Student: The target is the bacterial large ribosomal subunit protein bL9: MKVILLKDVPSLGKKGDIKDVAEGHAVNFLFPENAAVQATESALAKLKEEKLTAVRKENKAAKAARESAKKLDGFELLMKVKVNDKGGLYGSIGEKEIFAELKKAKFDLTGAKIANKEPIKELGKHELTVEFSGGYEAGVIVELES

The starting design is this antibody Fv: VH: QVQLQQSGADLVRPGASVKLSCTASGFTITDDVLHWVKQRPEQGLEWIGRIYPARGSTKYAPKFQDKATLTADTSSNTAYLQLSSLTSEDTAVYYCGRFDSEPSWGQGTTLTVSS VL: DIVMTQSQKLMSTSVGDRVSITCKASQIVRYKLAWYQQKPGQSPKPLIYLGDDRDTGVPDRFTGSGSGTDFTLTINNVQSDDLADYFCLQNKRSPFTFGAGTKLELK

How does it sit?

Tutor: All structures and binding outcomes here are computed rather than measured. Numbering is sequential along each chain, not by an antibody scheme.

The interface is rich in charge. Light Y31 and L50 lie against target K70, light D52 and D53 form salt bridges with it, and light K32 and K92 meet target D73. Further bridges join light R30 to target E137, light R93 to target E127, and heavy R50 to target E76. This is the baseline until a round improves on it.

Student: What happens with light L to K at position 50 and R to Y at position 93?

Tutor: Computed binding goes down. The variant has no reliable pose, but lysine probably repels target K70, and tyrosine cannot keep the salt bridge to target E127. Either swap could be responsible.

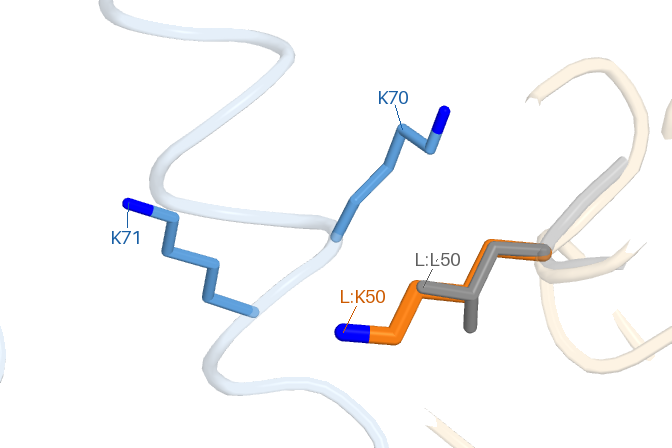
Light L to K at position 50 beside target K70 and K71, with the old side chain gray, the new one orange and target residues blue. Dashes in these pictures mark polar contacts in a single prediction; the text counts only contacts that most of the models share.

Student: And heavy R to K at position 50?

Tutor: Computed binding holds about level, so the baseline stays. Lysine keeps the charge that pairs with target E76, though the pose is too uncertain to confirm a bridge.

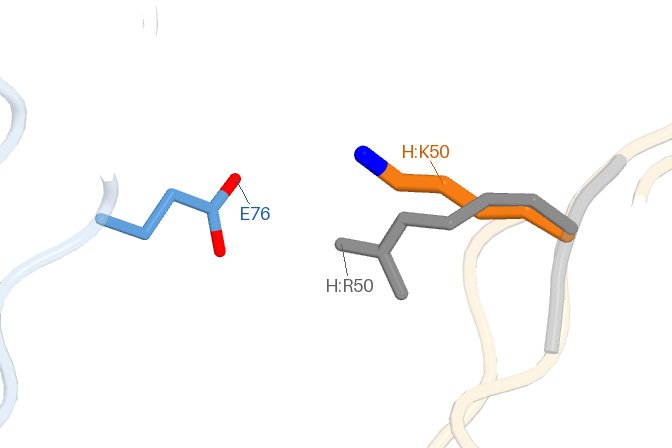
Heavy R to K at position 50, overlaid near target E76.

Student: How about heavy R to M at position 50 with light Y to F at position 31?

Tutor: That pair sends computed binding down. Methionine has no charge for target E76, and phenylalanine lacks the hydroxyl that likely bonds to target E137's backbone. Without a dependable pose, both explanations are inferences.

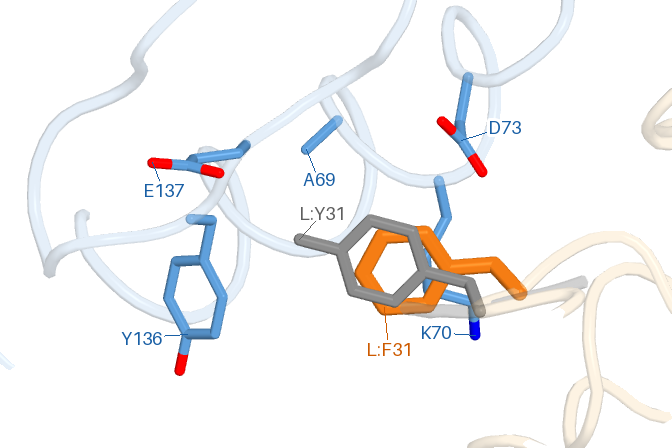
Light Y to F at position 31 among target K70, D73 and E137.

Student: Heavy R to S at position 50 and light D to S at position 52?

Tutor: Computed binding drops. The placement is uncertain, but neutral serines cannot replace the heavy chain's salt bridge to target E76 or the light chain's to target R66 and K70.

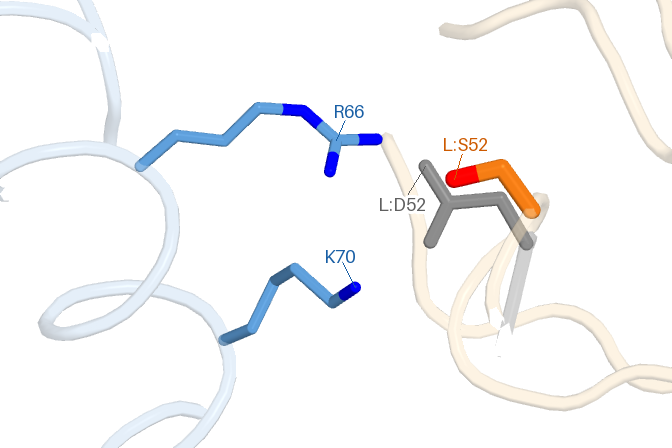
Light D to S at position 52, overlaid near target R66 and K70.

Student: What about heavy R to S at position 55 with light Y to E at position 31?

Tutor: Down goes computed binding, with no clear pose. Heavy R55 only grazes target L78, while light Y31 rests against target A69, K70 and D73. Losing that ring may matter, but this round cannot separate the swaps.

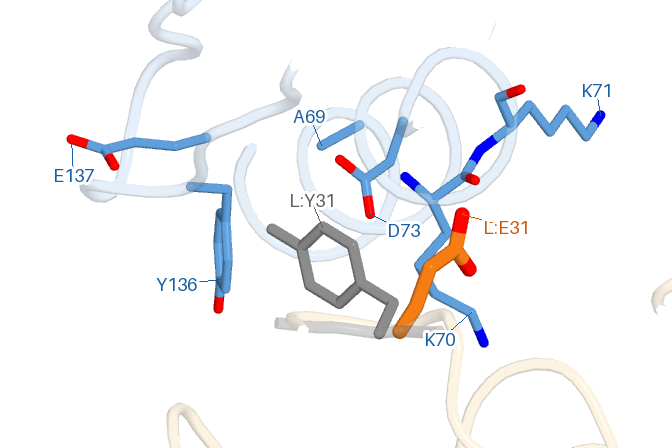
Light Y to E at position 31, overlaid near target A69, K70 and D73.

Student: And heavy S to N at position 101?

Tutor: Computed binding goes up, and this becomes the baseline. Neither side chain touches the target steadily from this CDR-H3 position, and light D52 now nears the like charge of target E67. The contacts don't explain the gain.

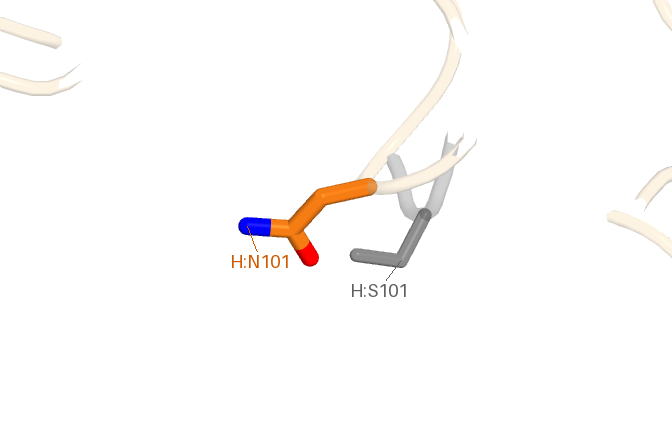
Heavy S to N at position 101, with both side chains overlaid.

Student: Heavy K to D at position 59 with light Y to L at position 31?

Tutor: Computed binding falls sharply. In this baseline, heavy K59 forms a salt bridge with target E76, which aspartate would probably repel. Leucine also lacks tyrosine's hydroxyl for target E137's backbone. No trustworthy pose settles the cause.

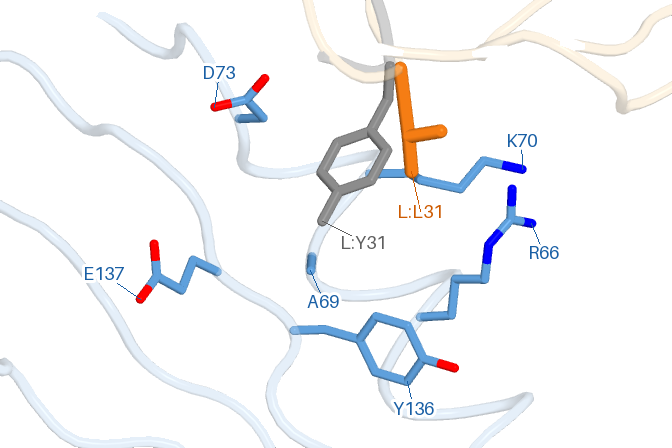
Light Y to L at position 31, overlaid near target K70, D73 and E137.

Student: What does heavy R to D at position 55 do?

Tutor: It takes computed binding down. The baseline's arginine pairs with target E101, whereas aspartate finds no steady partner, perhaps because the acids repel. The bridges from heavy R50 to target E76 and light R30 to target E137 also disappear.

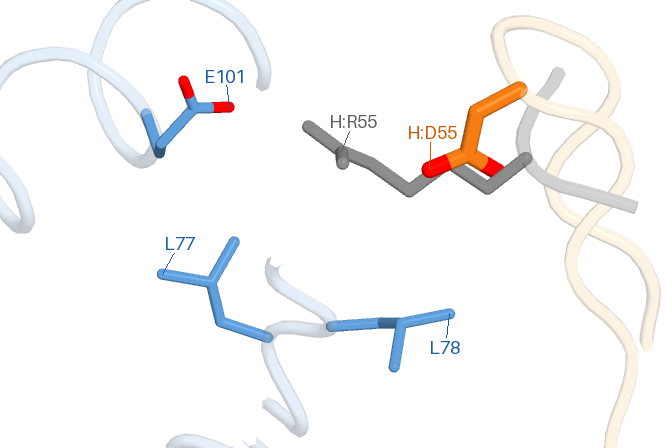
Heavy R to D at position 55 beside target L77, L78 and E101.

Student: And heavy A to V at position 54 with R to L at position 55?

Tutor: Computed binding rises, and both swaps join the baseline. Valine reaches target K104, where alanine has no lasting contact. Leucine trades the bridge to target E101 for contact with target F75 and A105, and heavy Y52 gains a hydrogen bond to that alanine's backbone.

The other two bridges lost in the previous round vanish here too, suggesting that nonpolar packing by CDR-H2 can outweigh exposed charge pairs.

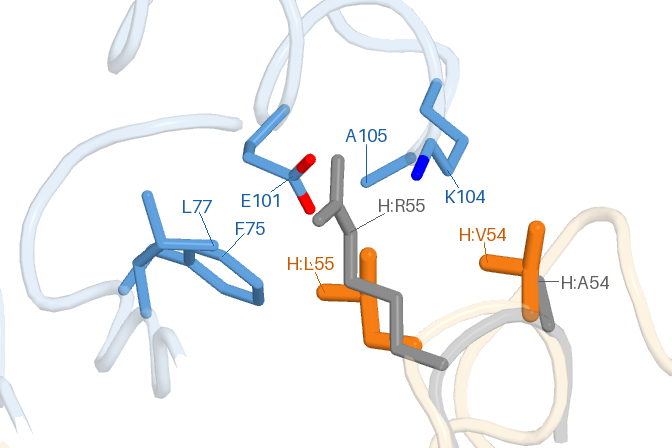
Heavy A to V at position 54 and R to L at position 55, overlaid near target F75, K104 and A105.

Student: Heavy Y to M at position 52 with light L to F at position 50?

Tutor: Computed binding goes down, despite new salt bridges elsewhere. Methionine still touches target F75 and A105 but loses the backbone hydrogen bond, and heavy L55 leaves target F75. Phenylalanine keeps leucine's partners, target K70 and K71, though its bulk may fit less well. Neither swap can be singled out.

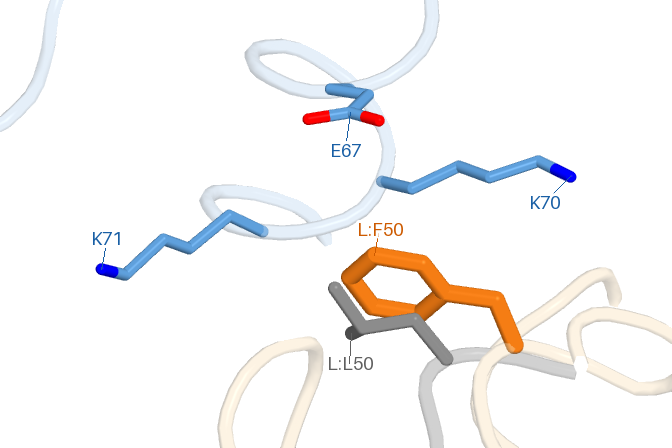
Light L to F at position 50 beside target E67, K70 and K71.

Student: What about light Y to D at position 31 alone?

Tutor: Computed binding is essentially unchanged, so tyrosine stays. In this baseline its only steady partner is target K70, which aspartate also touches. The ring seems dispensable in this pose.

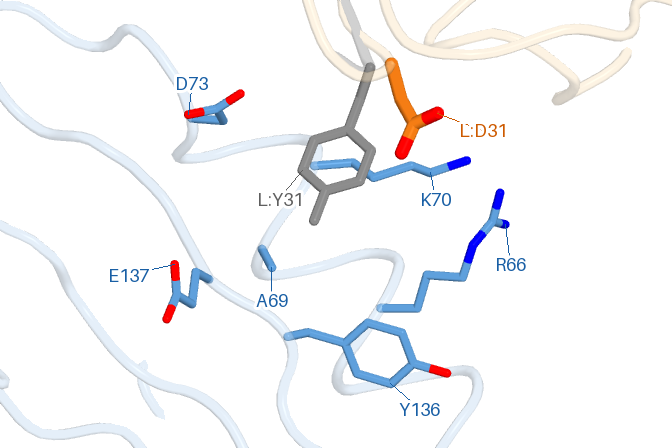
Light Y to D at position 31 among target R66, K70 and D73.

Student: Light Y to A at position 31 with K to R at position 92?

Tutor: Up goes computed binding, and both carry forward. Alanine still meets target K70, while arginine keeps the bridge to target D73 and gives up contact with target G74. Arginine's broad charged group may suit that aspartate, or less bulk at light position 31 may help, but no new contact explains it.

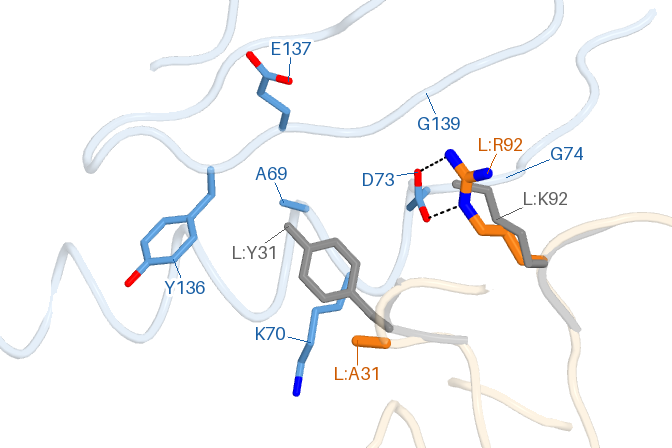
Light Y to A at position 31 and K to R at position 92 near target K70, D73 and G74.

Student: And light K to E at position 32 with R to G at position 92?

Tutor: Computed binding goes far down, and the pose is unresolved. Light K32 hydrogen-bonds to the backbone of target K70, K71 and D73, and light R92 pairs with target D73. Glutamate cannot donate those bonds and glycine has no side chain, so the pair plausibly dismantles an anchor.

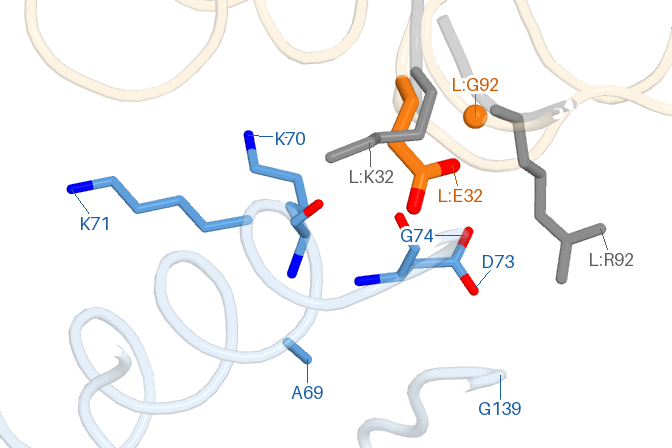
Light K to E at position 32 and R to G at position 92, overlaid near target K70, K71 and D73.

Student: Heavy D to A at position 100 with light D to P at position 53?

Tutor: There is a large drop in computed binding. Heavy D100 only brushes target K71, while light D53 bridges to target K70. Proline may distort CDR-L2, or alanine may unsettle CDR-H3; no reliable structure tells these apart.

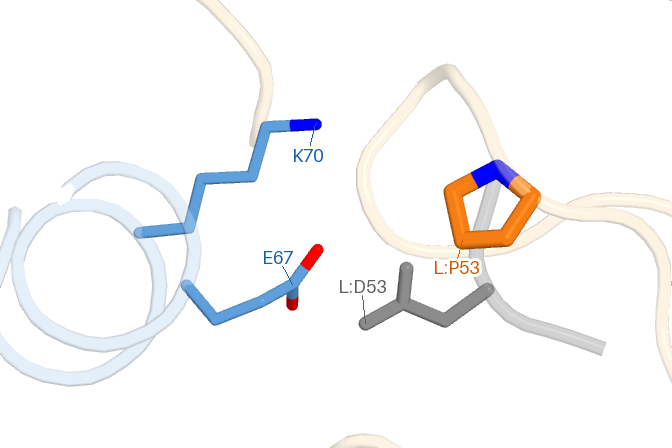
Light D to P at position 53 beside target E67 and K70.

Student: Light D to I at position 53 with R to T at position 93?

Tutor: Computed binding stays about the same, and neither is kept. Bridges to target K70 and E127 go, but isoleucine rests against target E67 without aspartate's like charge, and heavy D31 pairs with target K106. These effects may cancel.

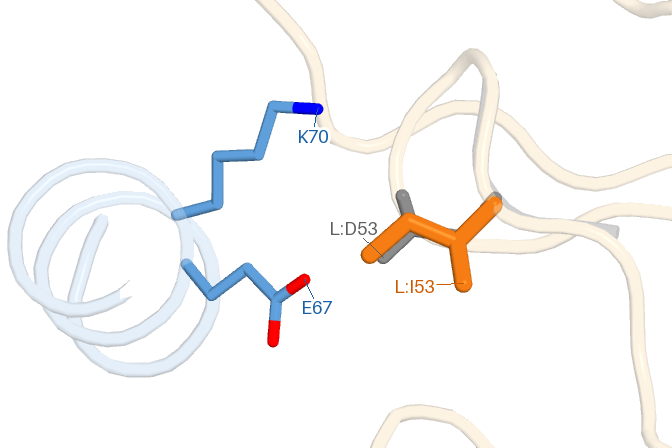
Light D to I at position 53 beside target E67 and K70.

Student: And heavy Y to V at position 52 with light R to H at position 93?

Tutor: Computed binding goes up, making this the baseline. Valine keeps target F75 but loses target A105, and histidine gives up the bridge to target E127. Heavy L55 leaves target F75, yet heavy V54, S57 and K59 gain contact with target A105, L78 and E76, respectively. The smaller valine may let CDR-H2 settle closer, though neither swap is isolated.

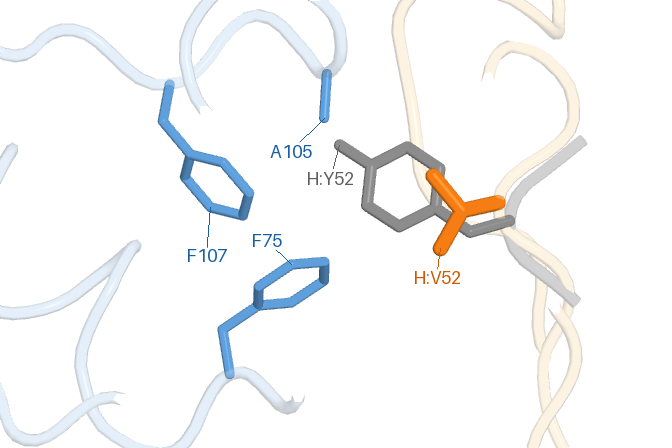
Heavy Y to V at position 52 beside target F75, A105 and F107.

Student: Which design comes out best?

Tutor: That one, with computed binding far above the start: VH: QVQLQQSGADLVRPGASVKLSCTASGFTITDDVLHWVKQRPEQGLEWIGRIVPVLGSTKYAPKFQDKATLTADTSSNTAYLQLSSLTSEDTAVYYCGRFDNEPSWGQGTTLTVSS VL: DIVMTQSQKLMSTSVGDRVSITCKASQIVRAKLAWYQQKPGQSPKPLIYLGDDRDTGVPDRFTGSGSGTDFTLTINNVQSDDLADYFCLQNRHSPFTFGAGTKLELK

It carries heavy V52, V54, L55 and N101, and light A31, R92 and H93. In its confidently predicted interface, heavy N101 hydrogen-bonds to target K71.

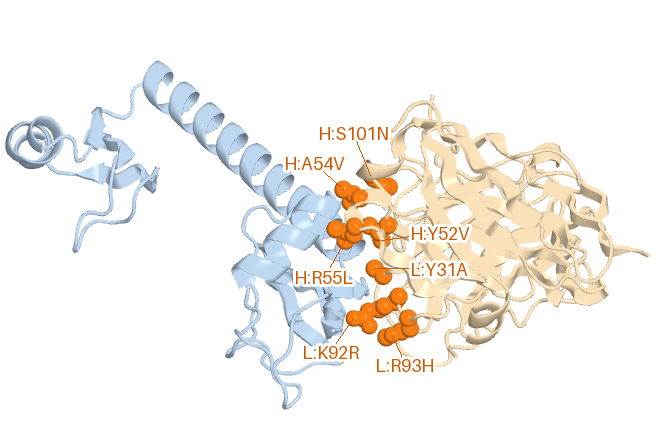
The final complex, with the target pale blue, the binder pale orange and side chains differing from the start as orange spheres.

Student: So what does this target want from a binder?

Tutor: The predictions favor matched charges on the light chain: positive R30, K32 and R92 around target D73 and the nearby backbone, and acidic D52 facing target R66 and K70. Light L50 lies along target K70 and K71, and light position 31 can be small.

On the heavy chain, they favor aliphatic side chains at positions 52, 54 and 55 against target F75, K104 and A105, with a positive residue at position 59 for target E76.

They disfavor an acid at heavy position 55. From paired swaps only, they also caution against acids at heavy 59 or light 32, glycine at light 92, proline at light 53, and lysine or phenylalanine at light 50. Outlying salt bridges, such as those to target E127 and E137, appear expendable when packing improves.